# Substitutions in a nanobody against an Hpt domain

The target is an Hpt (histidine phosphotransfer) domain-containing protein from Acidobacteriota. The site is a largely helical surface with an adjoining loop, mixing hydrophobic and charged side chains. The binder is a nanobody of 115 residues.

Target sequence: MGTPQQAMAEALDRLWKQHHPQIVERVSQIESATRALQANELSKDQQGQANAAAHKLAGVLGTFGLTKGTVLAREAELLYAGDAEPDPGSVPRLHEIASELKVLVSSRK

Starting nanobody: QVQLVESGGGLVQAGGSLRLSCAASGFASEIIIYAWYRQAPGKEREWVAAIWPSNGLTKYADSVKGRFTISRDNAKNTVYLQMNSLKPEDTAVYYCYVLDYGDYWGQGTQVTVSA

The predicted pose of the binder on its target:
């Protein structure tokens, strides 16, 4: 019916749609943690959740070949890594990361 | 062409120390983050430490805090990981990671800590 390239693209698209709600949730977790950081209300639990979300997001976006998304997610992962909060000066960058991830995730289809 | 060259791995007894180095070259833009990751056999790669060259901020995983120190030599674009009080569970391949506007991984250096 189609070319091998078309069949592979369709299979990847179905897999993307299957995982898309989790991907959106992980971007939302990064965004929510950034709002909490901006408000000086970020808990250790929420920081750990944002770090884990960024880690898994880098992995899944890499699986779909979204290299820019992988780099953005990895930067967020490192900013939320460990016990130390991100510097408040990082808030604009973290918001930019979340915004770019939202665009990238929605425009893939 | 971007290159990351790790060195300093090896075999050491528990309680010992090692110092890893990663020389970064070929980057066209300013490096935003240096980091170390490690991967033990059969496990996922895990983050160990990071340093931001712009302000000197450092971060550590809970499992290495107080034992490992990340540092850099700005003039040489080299990052170091000083590993003290080593334990058998620190045995892994250690990877240098560099973020500028892309991300780059070294090929890894083996650290083996014997009981």
């Amino acid at each position: 019916m189609g070319t091998p390239q078309q069949a592979m693209a369709e299979a990847l698209d179905r897999l993307w749609k299957q995982h898309h709600p989790q991907i959106v949730e992980r971007v939302s977790q990064i965004e929510s943690a950034t709002r909490a950081l901006q408000a000086n209300e970020l808990s250790k639990d929420q920081q750990g959740q944002a770090n884990a979300a960024a880690h898994k997001l880098a992995g899944v976006l890499g699986t779909f070949g979204l290299t820019k998304g992988t780099v953005l997610a990895r930067e967020a992962e490192l900013l939320y890594a460990g016990d130390a909060e991100p510097d408040p000066g990082s808030v604009p960058r973290l918001h930019e990361i979340a915004s770019e991830l939202k665009v990238l995730v929605s425009s893939r289809k | 062409q971007v290159q990351l060259v790790e060195s300093g791995g090896g075999l050491v007894q528990a309680g010992g120390s090692l110092r890893l180095s990663c020389a970064a070259s070929g980057f066209a833009s300013e490096i935003i983050i240096y980091a170390w990751y490690r991967q033990a056999p059969g496990k996922e790669r895990e983050w160990v430490a990071a340093i931001w060259p712009s302000n000197g901020l450092t971060k550590y995983a809970d499992s290495v805090k107080g034992r490992f120190t990340i540092s850099r030599d700005n003039a040489k674009n080299t990052v170091y990981l000083q590993m003290n009080s080593l334990k058998p569970e620190d045995t892994a391949v250690y990877y240098c990671y560099v973020l500028d506007y892309g991300d780059y991984w070294g090929q890894g250096t083996q650290v083996t800590v014997s009981a």

All structures and binding effects here are computed, and none is measured. Numbering runs sequentially along each chain and follows no antibody scheme. Each design is compared with the parent, meaning the best design so far.

## Design 1: Y97R/G102S

Problem: In the binder's CDR3, Tyr97 rests against target Arg74 and Leu78, while Gly102 grazes target Val71. What do arginine and serine do in their places?

Solution: The design underperforms the parent badly in silico, with no reliable binding pose. Arg97 may repel target Arg74, but the two substitutions cannot be judged separately.

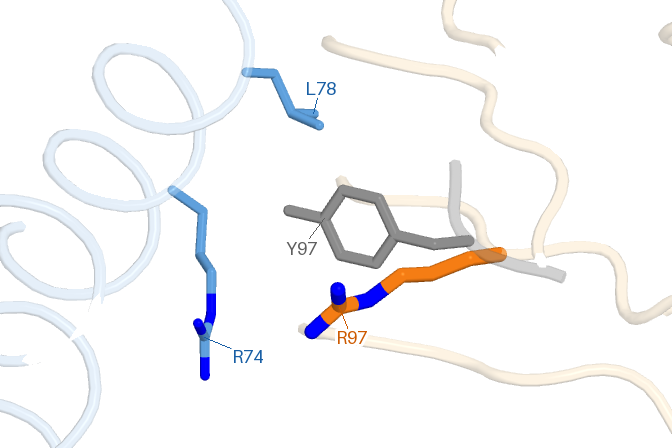
Y97R beside target Arg74 and Leu78, with the old side chain gray, the new one orange and target residues blue. The close-ups each come from a single predicted structure, whose polar contacts are dashed; the text counts only contacts that most of the models share.

## Design 2: Y97D

Problem: Binder Tyr97 touches target Arg74 and Leu78. How does a negative charge fare here?

Solution: It underperforms by a wide margin in silico, and the pose becomes uncertain. Neither charge tried helps, suggesting that the ring's bulk and its cover of target Leu78 matter more.

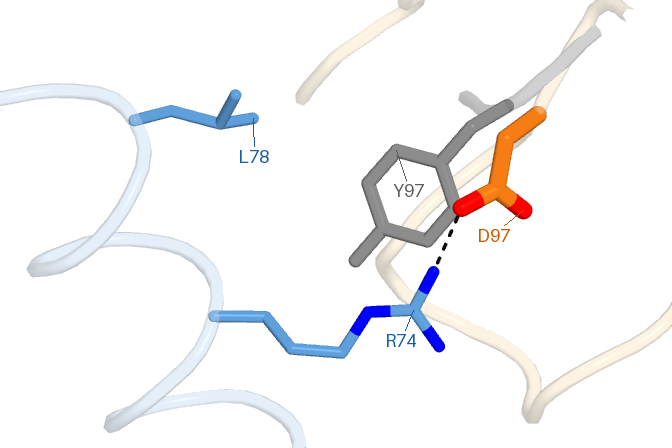
Y97D with target Arg74 and Leu78.

## Design 3: K59S/D103M

Problem: Binder Lys59, in CDR2, hydrogen-bonds to the backbone of target Leu79 and Ala81. Binder Asp103, in CDR3, contacts target Val71. What follows when they become serine and methionine?

Solution: In silico, the pair heavily underperforms and cannot be placed reliably. Serine is probably too short for lysine's hydrogen bonds, though methionine may share the blame.

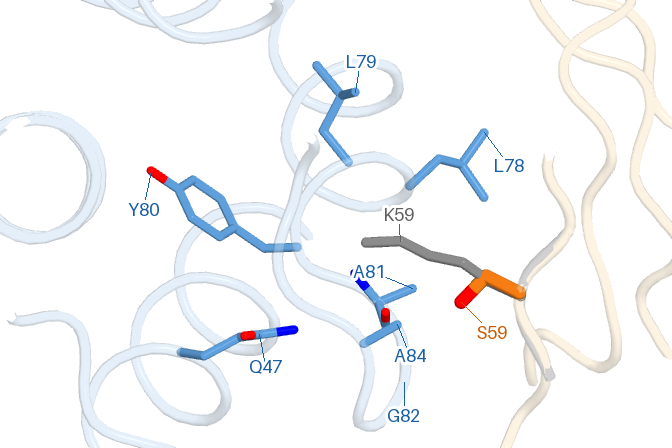
K59S, laid onto the parent's pose, near target Leu79, Ala81 and Ala84.

## Design 4: L99W

Problem: Binder Leu99, in CDR3, sits against target Val71 and Glu75. What does a larger hydrophobic side chain do?

Solution: Tryptophan underperforms severely in silico, leaving no dependable pose. Its rigid rings may not fit where leucine meets the helix.

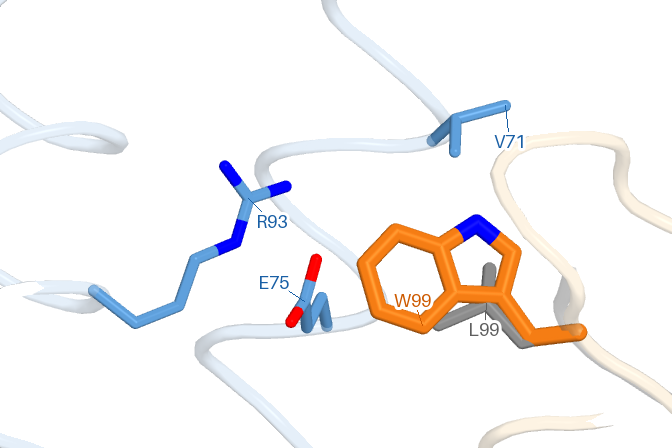
L99W, laid onto the parent's pose, with target Val71, Glu75 and Arg93.

## Design 5: G102E

Problem: Binder Gly102 only brushes target Val71. How does glutamate compare?

Solution: This design greatly underperforms in silico, and its placement is unresolved. Glutamate brings charge near a hydrophobic residue and may also restrict a bend that glycine allows.

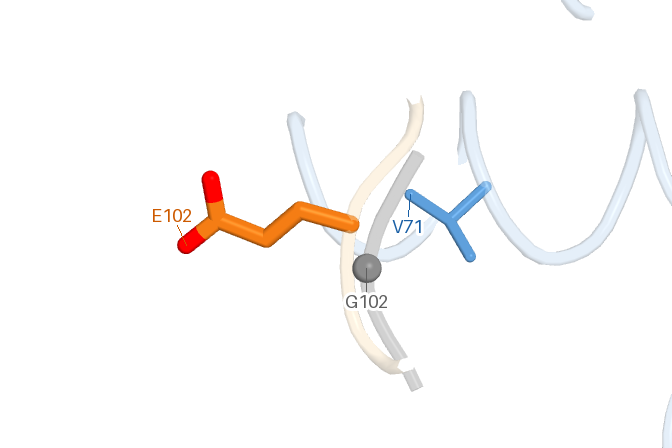
G102E with target Val71.

## Design 6: G102I

Problem: What if binder Gly102, at the edge of target Val71, becomes hydrophobic isoleucine?

Solution: Isoleucine underperforms in silico, less severely than glutamate, and also lacks a trustworthy pose. Charge is therefore unlikely to be the only difficulty, and space or backbone shape may matter.

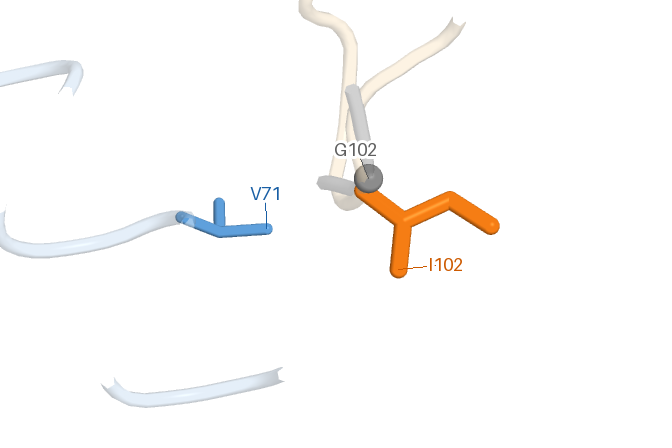
G102I with target Val71.

## Design 7: A50Y

Problem: Binder Ala50, in CDR2, makes slight contact with target Leu78. What happens with tyrosine?

Solution: The design underperforms sharply in silico, with no convincing complex. Alanine's light contact need not mean spare room, and the ring probably crowds the binder residues around target Leu78.

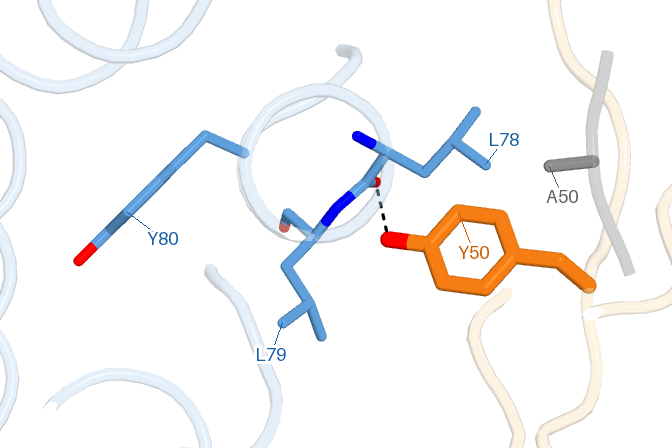
A50Y with target Leu78, Leu79 and Tyr80.

## Design 8: L99W/G102M

Problem: Binder Leu99 contacts target Val71 and Glu75, and binder Gly102 skims the same valine. How do tryptophan and methionine behave together?

Solution: Together they underperform by a large margin in silico, and the pose is unreliable. L99W alone does likewise, so methionine offers no evident rescue.

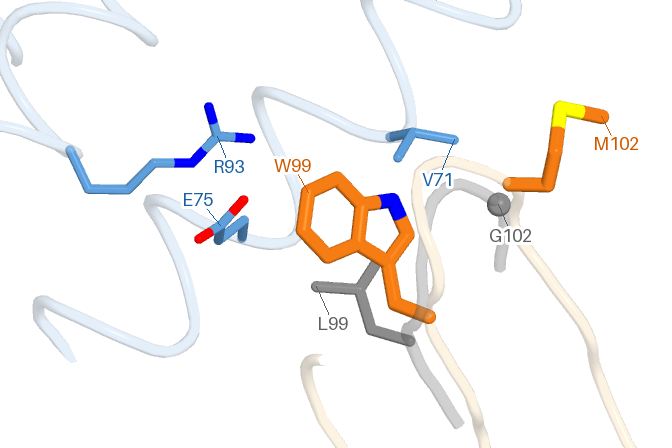
L99W/G102M with target Val71, Glu75 and Arg93.

## Design 9: L57Y

Problem: Binder Leu57, in CDR2, has no consistent contact with the target. What does tyrosine change?

Solution: The design outperforms the parent in silico and replaces it. Tyr57 hydrogen-bonds to the backbone of target Glu85. Its longer, hydroxyl-tipped side chain seems to reach a loop that leucine cannot engage.

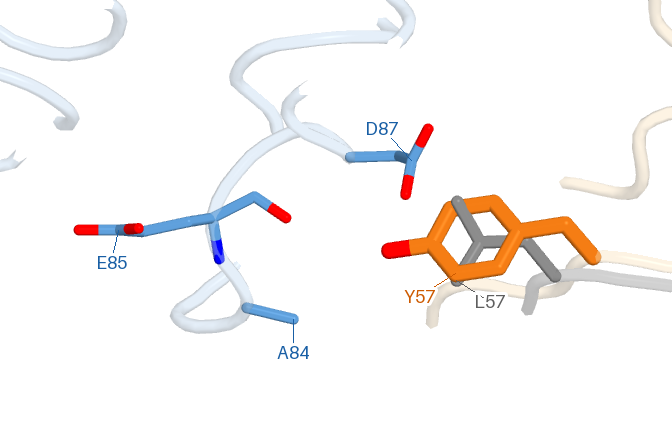
L57Y with target Ala84, Glu85 and Asp87.

## Design 10: D103W

Problem: Binder Asp103 lies against target Val71. How does tryptophan fare there?

Solution: It strongly underperforms the L57Y parent in silico and yields no settled pose. Excess bulk, or the loss of negative charge near target Arg74, could be responsible.

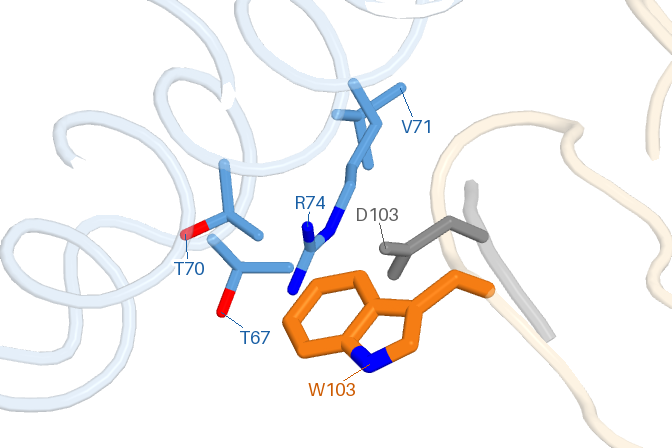
D103W with target Thr67, Thr70, Val71 and Arg74.

## Design 11: G102V

Problem: Binder Gly102 is in marginal contact with target Val71. What does a compact valine do?

Solution: Valine underperforms in silico. It touches target Val71 just as lightly, so the contacts do not explain the drop. Every replacement tried here is consistent with a loop that prefers glycine's small size or flexibility.

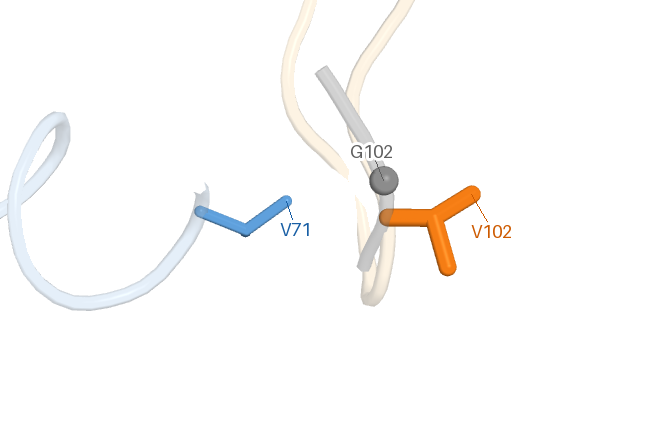
G102V with target Val71.

## Design 12: I33V/D103E

Problem: Binder Ile33, in CDR1, contacts target Leu78, and binder Asp103 contacts target Val71. What comes of shortening the first and lengthening the second?

Solution: The pair outperforms in silico, and both substitutions carry forward. Val33 keeps the contact with target Leu78, while Glu103 lies along target Arg74 and forms a salt bridge with it.

Elsewhere, binder Trp52 gains a hydrogen bond to target Glu75. Binder Tyr57 now meets target Leu79 and bonds to the backbone of target Asp87. Binder Ala35, Trp47 and Lys59 lose side-chain packing with target Leu78, Gly82 and Ala84, respectively. Glutamate's extra reach plausibly helps, but neither substitution is tested alone.

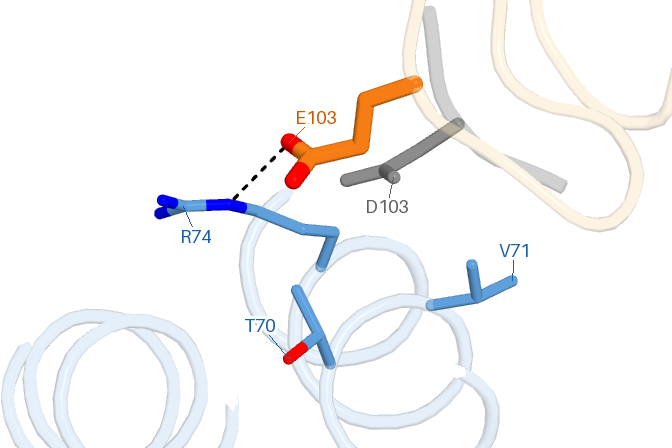
D103E with target Thr70, Val71 and Arg74.

## Design 13: K59I

Problem: Binder Lys59 lies against target Leu78, Leu79 and Ala81, and hydrogen-bonds to the backbone of target Leu79, Ala81 and Ala84. How does isoleucine compare?

Solution: In silico, it underperforms drastically, with no credible pose. Isoleucine, like the earlier serine, lacks the long reach and charged amine that appear to hold these backbone carbonyls.

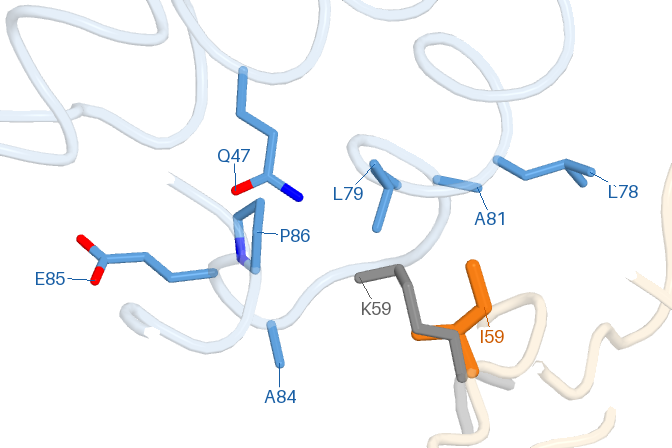
K59I with target Leu78, Leu79, Ala81 and Ala84.

## Design 14: L99R

Problem: Binder Leu99 now contacts target Val71, Arg74 and Glu75. What does arginine do among these mixed neighbors?

Solution: Arginine underperforms by far in silico, and the complex is poorly defined. It could pair with target Glu75, but could also repel target Arg74. Since tryptophan also does poorly, a modest hydrophobic side chain seems to fit best.

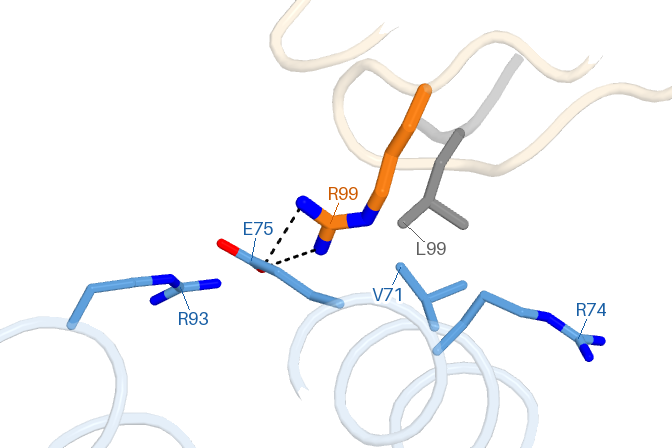
L99R with target Val71, Arg74, Glu75 and Arg93.

## Design 15: D100S

Problem: Binder Asp100, in CDR3, only grazes target Val71. What is the effect of serine?

Solution: This design outperforms in silico and becomes the parent. Ser100 is equally peripheral, but neighboring binder Tyr101 gains contacts with target Thr67 and Lys68. The benefit may be indirect, through the loop's shape or charge.

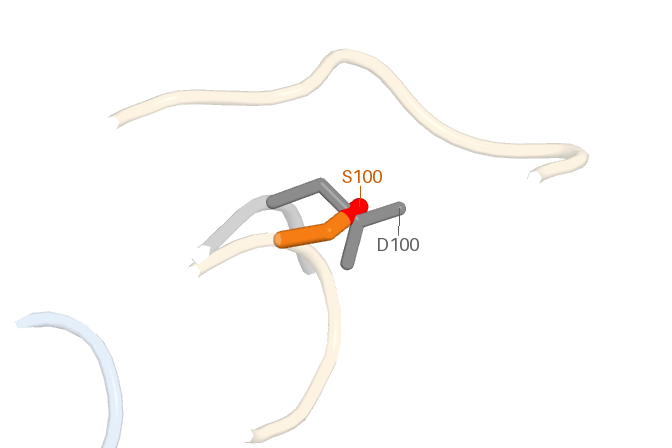
D100S, with no target residue close enough to be drawn.

## Design 16: Y101F

Problem: Binder Tyr101 leans on target Thr67 and Lys68. What happens without its hydroxyl?

Solution: The design roughly matches the parent in silico and is not carried forward. Phe101 keeps only the contact with target Thr67, so the hydroxyl and the contact with target Lys68 appear dispensable.

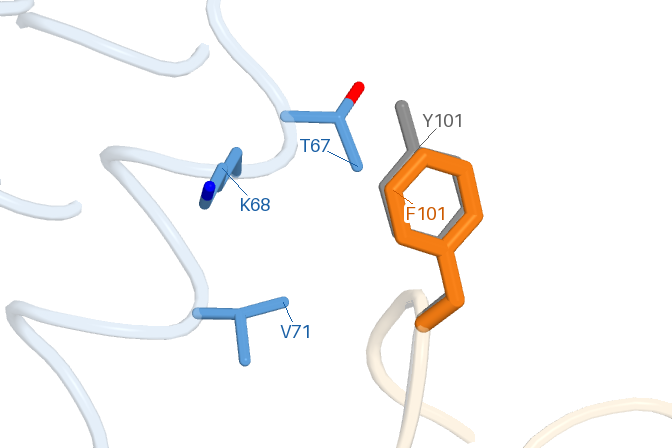
Y101F with target Thr67, Lys68 and Val71.

## Design 17: Y57F

Problem: Binder Tyr57 touches target Leu79 and Asp87 and hydrogen-bonds to the latter's backbone. What happens without this hydroxyl?

Solution: Phenylalanine underperforms in silico. It still meets target Asp87, but loses the hydrogen bond and the contact with target Leu79. The hydroxyl therefore seems to account for part of tyrosine's advantage.

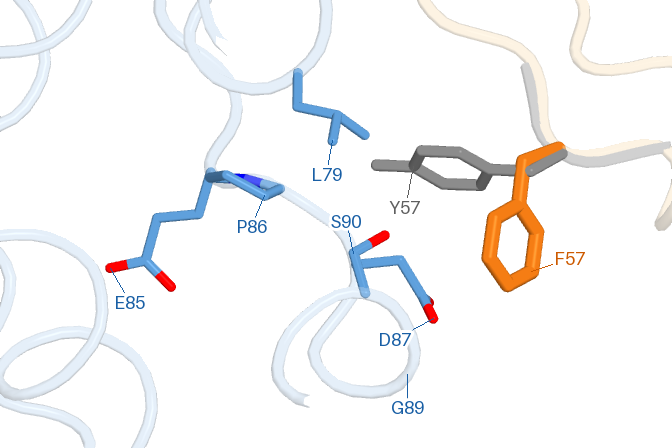
Y57F with target Leu79, Glu85, Pro86 and Asp87.

## Design 18: S29F/Y101D

Problem: Binder Ser29, in CDR1, has no lasting target contact, while binder Tyr101 meets target Thr67 and Lys68. How do phenylalanine and aspartate fare?

Solution: The pair is about level with the parent in silico, so the parent stays. Phe29 also makes no lasting contact, and Asp101 just brushes target Thr67 and Val71. Both positions look tolerant, although opposing effects could cancel.

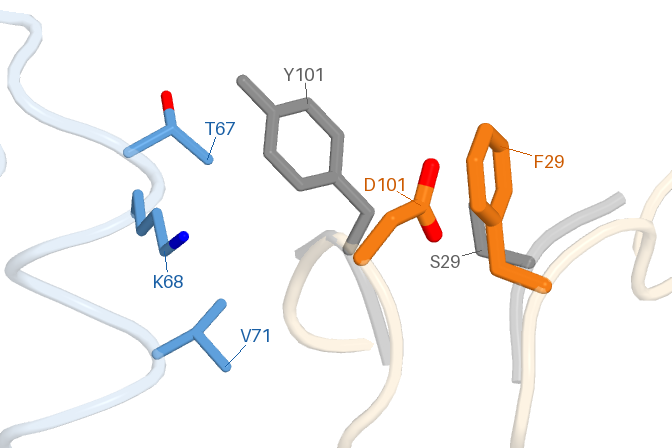
S29F/Y101D with target Thr67, Lys68 and Val71.

## Design 19: Y101L

Problem: What if binder Tyr101, against target Thr67 and Lys68, becomes leucine?

Solution: Performance in silico is essentially unchanged, and the parent is kept. Leu101 only skims target Thr67 and Val71. The ring's contacts thus seem to add little, and probably do not explain the gain from D100S.

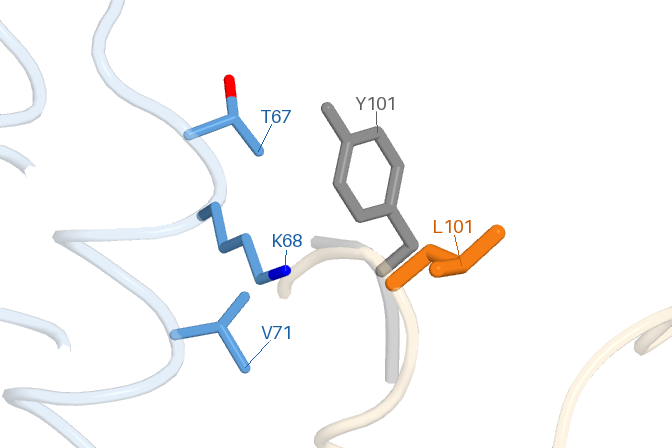
Y101L with target Thr67, Lys68 and Val71.

## The resulting nanobody

Design 15 is the best overall and carries I33V/L57Y/D100S/D103E. It far outperforms the starting nanobody in silico, and its interface is predicted with confidence.

Final sequence: QVQLVESGGGLVQAGGSLRLSCAASGFASEIIVYAWYRQAPGKEREWVAAIWPSNGYTKYADSVKGRFTISRDNAKNTVYLQMNSLKPEDTAVYYCYVLSYGEYWGQGTQVTVSA

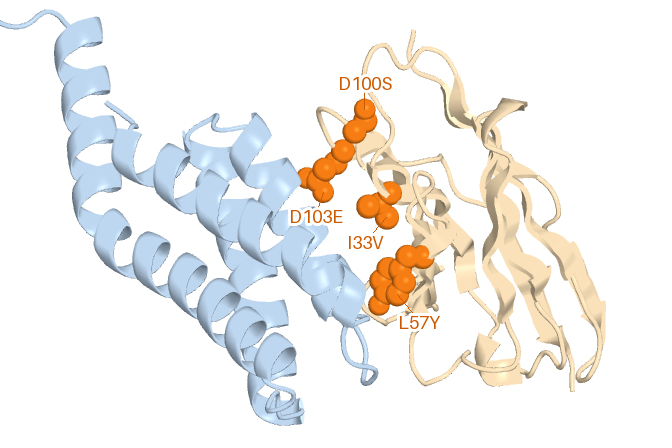
The final complex, with the target pale blue, the binder pale orange and side chains that differ from the start as orange spheres.

## What this target wants from a binder

The predictions favor hydrophobic cover for target Leu78, supplied by binder Val33, Trp47 and Trp52, with Trp52 also hydrogen-bonding to target Glu75. Along the same helix, they favor a modest hydrophobic side chain, binder Leu99, against target Val71, and an acidic one, binder Glu103, reaching target Arg74. Glu103 is supported only in combination with Val33.

At the helix end and the following loop, they favor long hydrogen-bond donors aimed at the target's backbone. Binder Lys59 serves target Leu79, Ala81 and Ala84, and binder Tyr57 serves target Asp87.

Within CDR3, the predictions prefer serine to aspartate at binder position 100 and glycine at 102, while 101 tolerates varied side chains. They disfavor charge in place of binder Tyr97, although its ring is not among the final contacts. They also argue against bulky aromatics at binder positions 50, 99 and 103, arginine at 99, and removing the amine of Lys59 or the hydroxyl of Tyr57.